# Reshaping a minibinder against a beta-glucoside-specific PTS IIA component

The surface covered by this binder was a stretch of neighbouring helices, with aliphatic and aromatic side chains lying among polar and charged ones. It belonged to the IIA component of a beta-glucoside-specific phosphotransferase system (PTS) from Bacilli.

Target sequence: MADNNELTTELDSMAIILHAGNAKSCAFEALKEVKERNTEAFTRKITEAKEEIKLAHRAHAELLRKLSSENRMKEVDLLLVHAEGHLSSTDIAVDMIRELGEIYQWKWSLSNE

Starting minibinder, 63 residues: SGEFSGLSDEEFLERMRAGIKALALGDPEARDYLRRLFEEAARRHPDARDLIEAVRDAVPEDF

Co-folded model of the target and the binder:
């Protein structure tokens, strides 16, 4: 018989993955915008991606706080570990895109001189 | 083990930024360096491989 706490932990881990996936989707859109030299749209999409990453981090922190406060840290499972890895990997990839866009804009400023 | 062994994620981002700037300034070694850097990033972050490869492909062939 499945424990309700196990189901709730799985749903919370899925929320982390969902927000990281939303960030990834925004990051792909940002890449499209920077290649088309749409600076304002690029900035907006990067901001949206970073907001989703913040939501994923908050969901993660809240889950760990809940498990700790309920003395349930032993319930950390492979899905949560996977969600943490996915969030971390997505976070760095979004930062790579932000850096690329800033360098595109710097390069374009050199060309206009 | 390798040329990027022991780098933190922050150090990795610094190397990427420097490499792309070098490419923009015409350094002939920069593109191959960036290719190796992006391959290592994808190995470290398999869950973001598709996005990292998209970043690699977005680096212009000529600035």
């Amino acid at each position: 018989m499945a424990d309700n706490n196990e189901l709730t932990t799985e749903l919370d881990s899925m929320a982390i993955i969902l927000h990281a996936g939303n960030a990834k989707s925004c990051a792909f859109e940002a890449l499209k915008e920077v290649k088309e030299r749409n600076t304002e749209a690029f900035t907006r999409k990067i901001t949206e991606a970073k907001e989703e990453i913040k939501l994923a981090h908050r969901a993660h922190a809240e889950l760990l706080r809940k498990l700790s406060s309920e003395n349930r840290m032993k319930e950390v499972d492979l899905l949560l570990v996977h969600a943490e890895g996915h969030l971390s990997s997505t976070d760095i990839a979004v930062d790579m895109i932000r850096e690329l866009g800033e360098i595109y804009q710097w390069k374009w400023s050199l060309s206009n001189e | 083990s390798g040329e990027f062994s022991g780098l933190s994620d922050e150090e990795f981002l610094e190397r990427m930024r420097a490499g792309i700037k070098a490419l923009a300034l015409g350094d002939p070694e920069a593109r191959d360096y960036l290719r190796r850097l992006f391959e290592e990033a994808a190995r470290r972050h398999p869950d973001a491989r598709d996005l990292i490869e998209a970043v690699r492909d977005a680096v212009p062939e000529d600035f």

The binder's first helix lay along the target from Ile92 to Trp106, and its second touched target Met96. The following loop met target His86 and Ser89, while the third helix ran past target Lys24, Phe28, Leu31 and Lys35 toward Tyr104.

Each step altered the running best, initially the starting design. All structures and binding effects were computed rather than measured, and may be mistaken.

## Step 1: V59S and F63V

Binder Val59, in the third helix, grazed target Leu100, and the terminal Phe63 rested against target Lys107. With V59S and F63V, the modelled interaction became far weaker.

Ser59 only brushed target Leu100 and Tyr104, Val63 scarcely reached Lys107, and binder Ala24 lost target Trp106. The smaller side chains probably covered the surface less well, though their effects could not be separated.

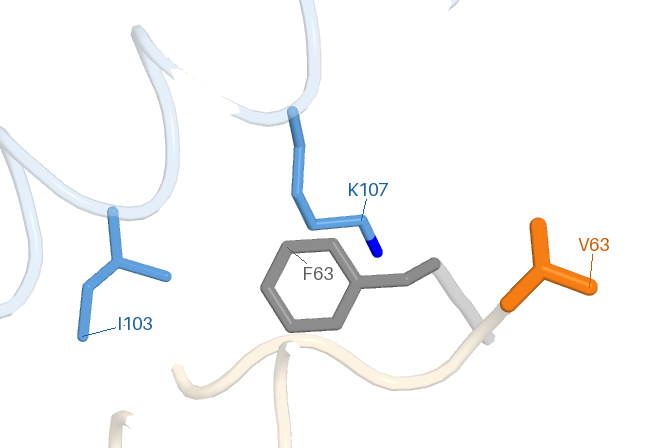
F63V beside target Ile103 and Lys107, with the old side chain gray, the new one orange and target residues blue. In every panel, a dashed line is a polar contact in that particular model; the text follows the consensus of the predictions, so the two can differ.

## Step 2: D9L and A54I

D9L replaced a first-helix aspartate that touched target Ile92, and A54I enlarged a third-helix alanine lying against target Phe28. The pair came out far behind in the prediction.

The variant could not be placed reliably, so its contacts were unknown. Crowding of Phe28 by the branched isoleucine was one possible cause.

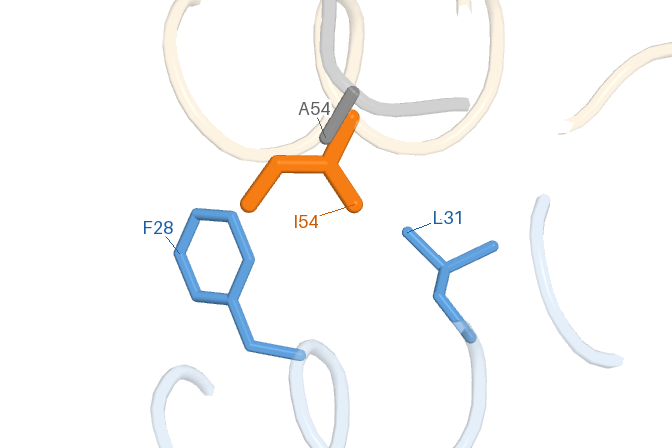
A54I near target Phe28 and Leu31, with the variant laid onto the earlier design's pose.

## Step 3: I20V

Binder Ile20, in the first helix, leaned on target Ile103. Shortening it with I20V left the prediction about level, and the starting design remained the running best.

Val20 touched both Leu100 and Ile103 of the target, suggesting that either branched hydrophobic side chain could serve this patch.

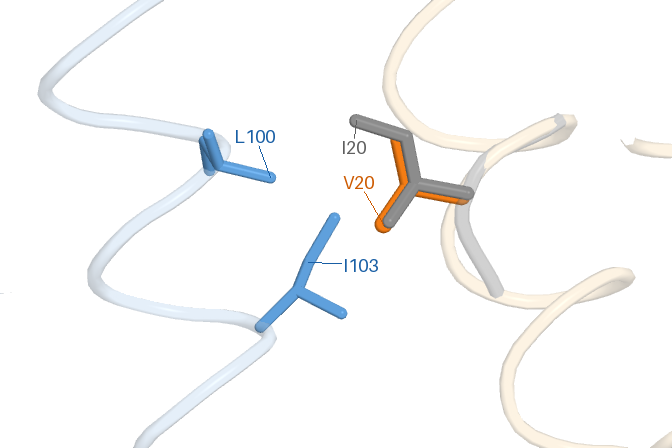
I20V with target Leu100 and Ile103.

## Step 4: L13Q

L13Q put an amide where a first-helix leucine had nestled against target Ile92, Asp95 and Met96. This substitution was inferior by the score and was dropped.

Gln13 hydrogen-bonded to the backbone of Ile92 but lost the leucine's packing. Among other shifts, binder Ala54 left target Phe28. The hydrogen bond apparently did not repay the loss of nonpolar contact.

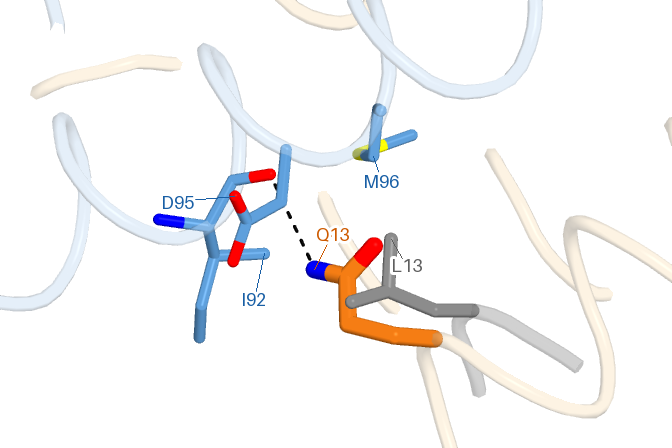
L13Q with target Ile92, Asp95 and Met96.

## Step 5: S5A and A58Q

Binder Ser5 sat in a loop with no lasting target contact. Ala58, in the third helix, touched target Lys35 and hydrogen-bonded through its own backbone to target Tyr104. Together, S5A and A58Q came out ahead in the prediction and became the running best.

Ala5 also stayed clear of the target. Gln58 lay against target Leu31 and hydrogen-bonded to Lys35 through both backbone and side chain. Elsewhere, target Ile92 exchanged binder Asp9 and Leu13 for Ile52, among other rearrangements. Glutamine's reach and polar tip offered a plausible explanation, but neither substitution was tried alone.

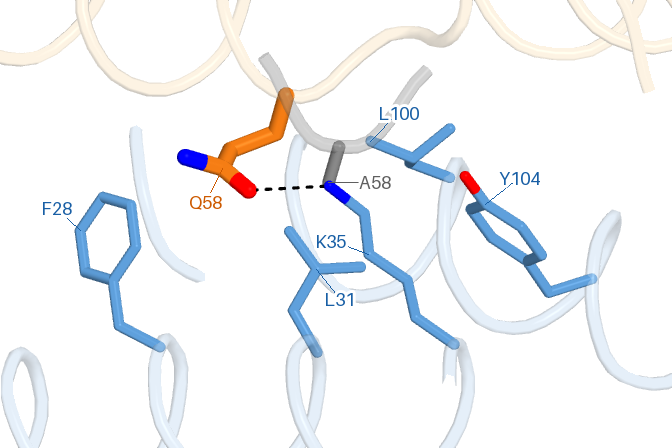
A58Q among target Phe28, Leu31, Lys35, Leu100 and Tyr104.

## Step 6: P60M

Binder Pro60, late in the third helix, contacted target Tyr104. The modelled interaction grew stronger with P60M, which joined S5A and A58Q in the running best.

Met60 had no persistent target contact, so the benefit seemed indirect. Binder Asp9 and Ala24 regained target Ile92 and Trp106, respectively, and binder His45 gained a hydrogen bond to target Ser89, while some packing elsewhere disappeared. Proline lacks the backbone hydrogen that helices use for bonding, and its removal may have let the helix end settle more favorably.

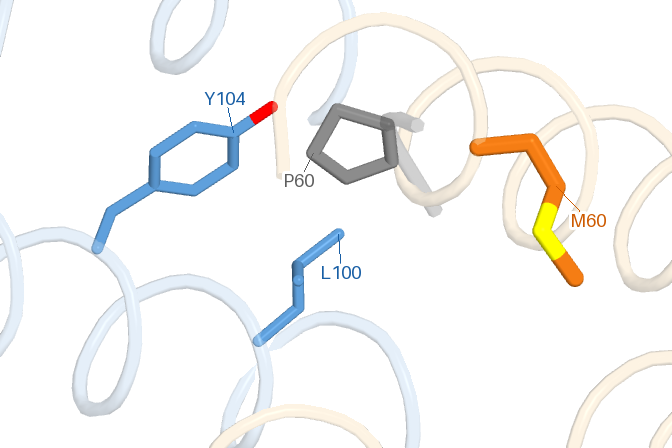
P60M near target Leu100 and Tyr104.

## Step 7: K21F and H45M

K21F changed a first-helix lysine lying on target Trp106. H45M changed the loop histidine that hydrogen-bonded to target Ser89 and touched both it and Ile92. By the score, the variant was far inferior to the running best.

No dependable binding arrangement emerged. Methionine could not reproduce histidine's hydrogen bonding, which may have mattered, although the new phenylalanine could also have been responsible.

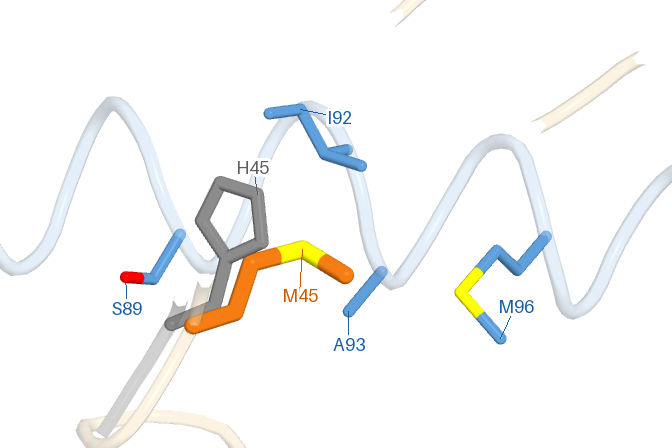
H45M with target Ser89, Ile92, Ala93 and Met96.

## Step 8: D62Y and F63Y

In the running best, binder Asp62 touched and hydrogen-bonded to target Tyr104, while its neighbour Phe63 now lay among target Leu100, Ile103, Tyr104 and Lys107. D62Y and F63Y made the modelled interaction much weaker.

The binder's placement became uncertain. A hydroxyl at position 63 might have suited the largely nonpolar site poorly, or a ring at 62 might have been too bulky.

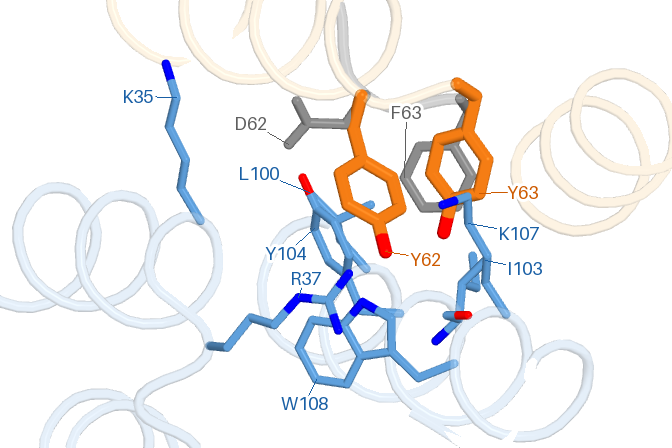
D62Y and F63Y laid onto the earlier design's pose, near target Lys35, Leu100, Ile103, Tyr104 and Lys107.

## Step 9: R17F and F63I

Binder Arg17, in the first helix, formed salt bridges with target Glu99 and Glu102 and lay against Glu99 and Ile103. R17F was paired with F63I, which replaced the terminal ring in its site beside target Leu100 and Tyr104. The result fell far behind in the prediction.

Phe17 touched target Met96, Glu99 and Ile103 but could form no salt bridges, and Ile63 kept only Tyr104. Lost charge pairing and reduced terminal packing were both plausible costs.

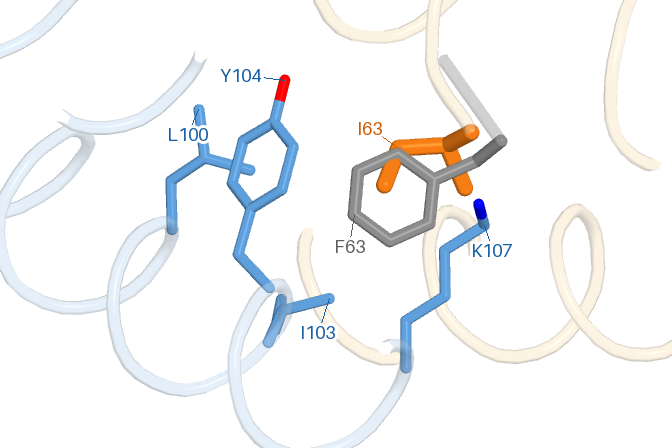
F63I with target Leu100, Ile103, Tyr104 and Lys107.

## Step 10: A54D and D62E

In the third helix, A54D gave a charge to the position facing target Phe28, and D62E lengthened the aspartate bonded to target Tyr104. The modelled interaction weakened greatly.

Asp54 touched target Leu31 instead of Phe28. Glu62 gained a salt bridge to target Lys107 and still touched Tyr104, but without the hydrogen bond. Other losses included the salt bridge from binder Glu61 to target Lys35. A carboxylate on a hydrophobic patch was a likely penalty, though position 62 may have contributed.

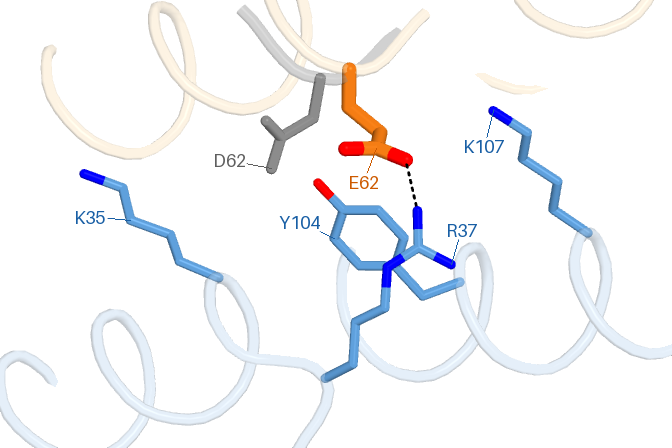
D62E with target Lys35, Arg37, Tyr104 and Lys107.

## Step 11: L13Y and F63M

L13Y replaced the leucine against target Ile92, Asp95 and Met96, while F63M replaced the ring among target Leu100, Ile103, Tyr104 and Lys107. This combination proved far inferior by the score.

With no trustworthy pose, contacts could not explain the result. Tyrosine may have been too large at 13, or flexible methionine a poor substitute for a flat ring at 63.

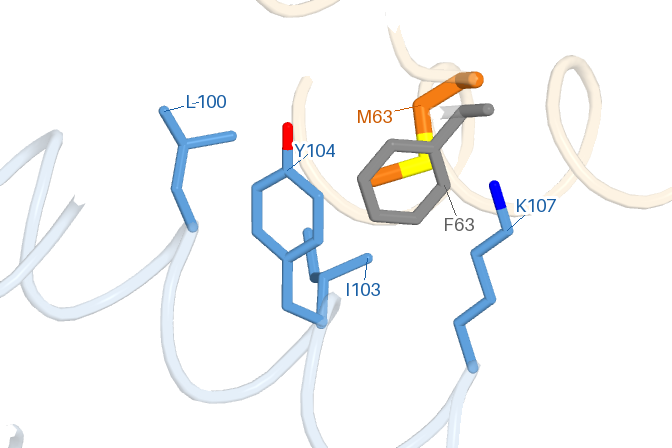
F63M with target Leu100, Ile103, Tyr104 and Lys107.

## Step 12: R17K

R17K kept the positive charge of the arginine that bridged to target Glu99 and Glu102. The prediction was essentially unchanged, and the running best retained arginine.

Lys17 preserved the packing against target Glu99 and Ile103 and the salt bridge to Glu99. The link to Glu102 therefore appeared dispensable.

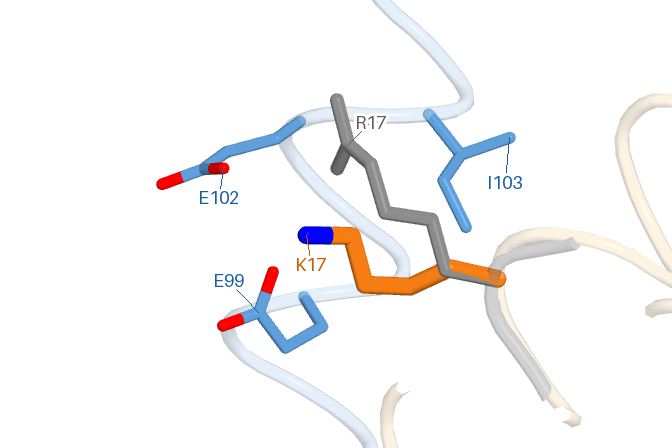
R17K with target Glu99, Glu102 and Ile103.

## Step 13: K21E and Q58S

K21E reversed the charge beside target Trp106. Q58S shortened the glutamine that by now touched target Leu31 and Lys35 and hydrogen-bonded to Tyr104 and the Leu31 backbone. The pair finished about even by the score and was not carried forward.

Glu21 still lay on Trp106, suggesting that packing mattered more than charge there. Ser58 touched and hydrogen-bonded to Lys35, and binder Val55 traded target Leu31 for Leu100. A small polar residue seemed adequate at 58, unless the substitutions offset each other.

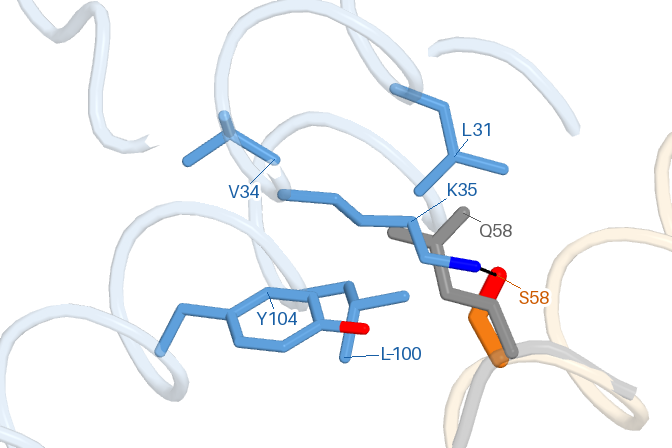
Q58S among target Leu31, Val34, Lys35, Leu100 and Tyr104.

## Step 14: L51H and F63L

Binder Leu51, in the third helix, was tucked against target Ala27, Phe28, Ala93 and Ile97. L51H came with F63L, which removed the ring beside target Leu100 and Tyr104. In the prediction, this variant trailed the running best by a wide margin.

Its position on the target was unresolved. Polar histidine was probably a poor match for the hydrophobic pocket, but the missing ring could also have counted.

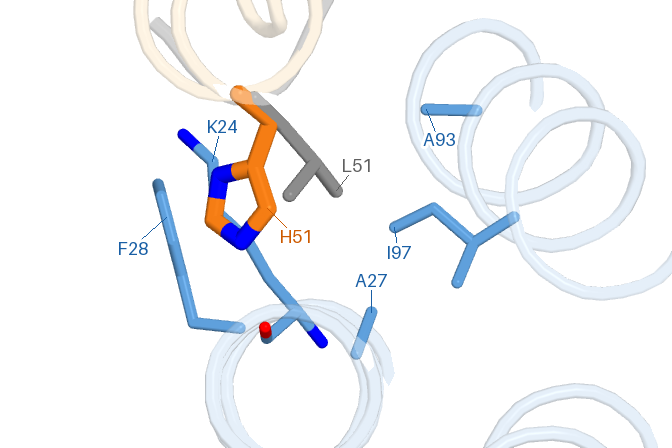
L51H laid onto the earlier design's pose, with target Lys24, Ala27, Phe28, Ala93 and Ile97.

## Step 15: R17L and E61A

R17L removed the charge paired with target Glu99 and Glu102, and E61A removed the third-helix glutamate paired with target Lys35. A far weaker modelled interaction followed.

Leu17 still touched target Glu99 and Ile103, while Ala61 made no sustained contact. Binder Phe38 and His45 also lost their packing against target Met96 and Ile92, respectively. Charge pairing seemed important at one or both substituted positions.

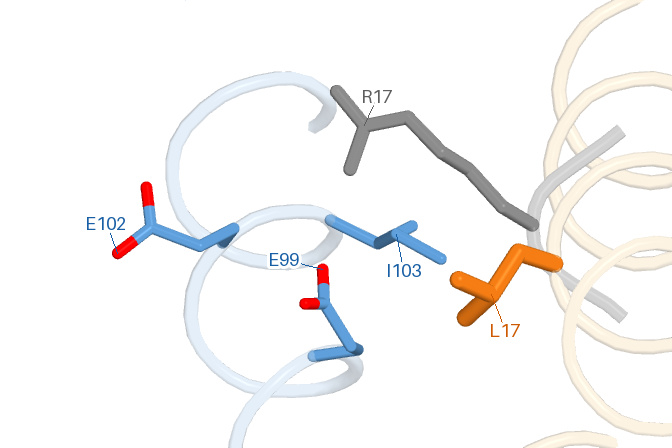
R17L with target Glu99, Glu102 and Ile103.

## Step 16: D9M

D9M placed methionine where the first-helix aspartate touched target Ile92. It came out behind in the prediction and was not kept.

Met9 touched the same residue, so the contacts did not explain the decline. Aspartate may have helped stabilize the start of the helix, where negative charge is often favorable.

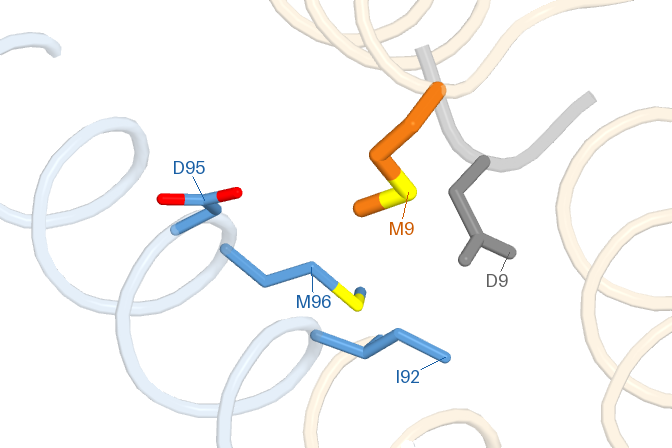
D9M with target Ile92, Asp95 and Met96.

## The final design: S5A, A58Q and P60M

The overall best was the design from step 6. It was far superior to the start by the score, and its interface was predicted with confidence.

Final sequence: SGEFAGLSDEEFLERMRAGIKALALGDPEARDYLRRLFEEAARRHPDARDLIEAVRDQVMEDF

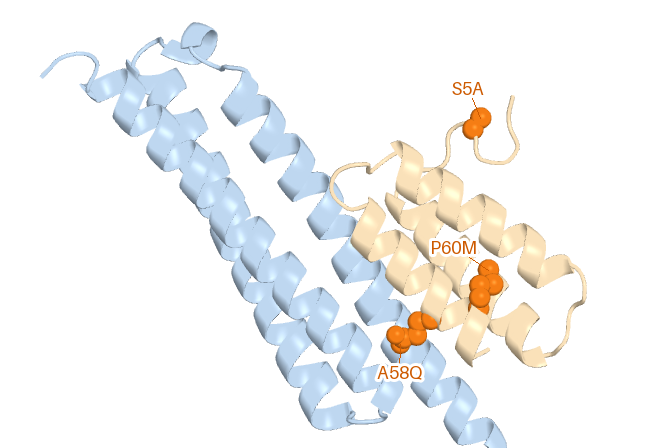
The whole final complex, with the target pale blue, the binder pale orange and the side chains changed by S5A, A58Q and P60M as orange spheres.

## What this target wanted from a binder

The predictions favored a hydrophobic centre. Binder Leu13 covered target Ile92 and Met96, isoleucine or valine at 20 met target Ile103, and binder Leu51 and the small Ala54 lay against target Phe28. Binder Phe63 occupied the site between target Leu100 and Lys107. Every variant that replaced it fell far behind, though each also carried another substitution.

Around that centre, the predictions favored matched polar partners: arginine or lysine at binder position 17 for target Glu99, and glutamine, or perhaps serine, at 58 near target Lys35. Methionine was preferred to proline at 60. Paired substitutions gave more tentative support for keeping binder His45, Glu61 and Asp62 opposite target Ser89, Lys35 and Tyr104, respectively.

The clearest choices to avoid, each predicted to weaken binding on its own, were glutamine at binder position 13 and methionine at 9. With less certainty, the predictions also discouraged a hydrophobic residue at 17, a polar one at 51, added bulk or negative charge at 54, and the loss of phenylalanine at 63.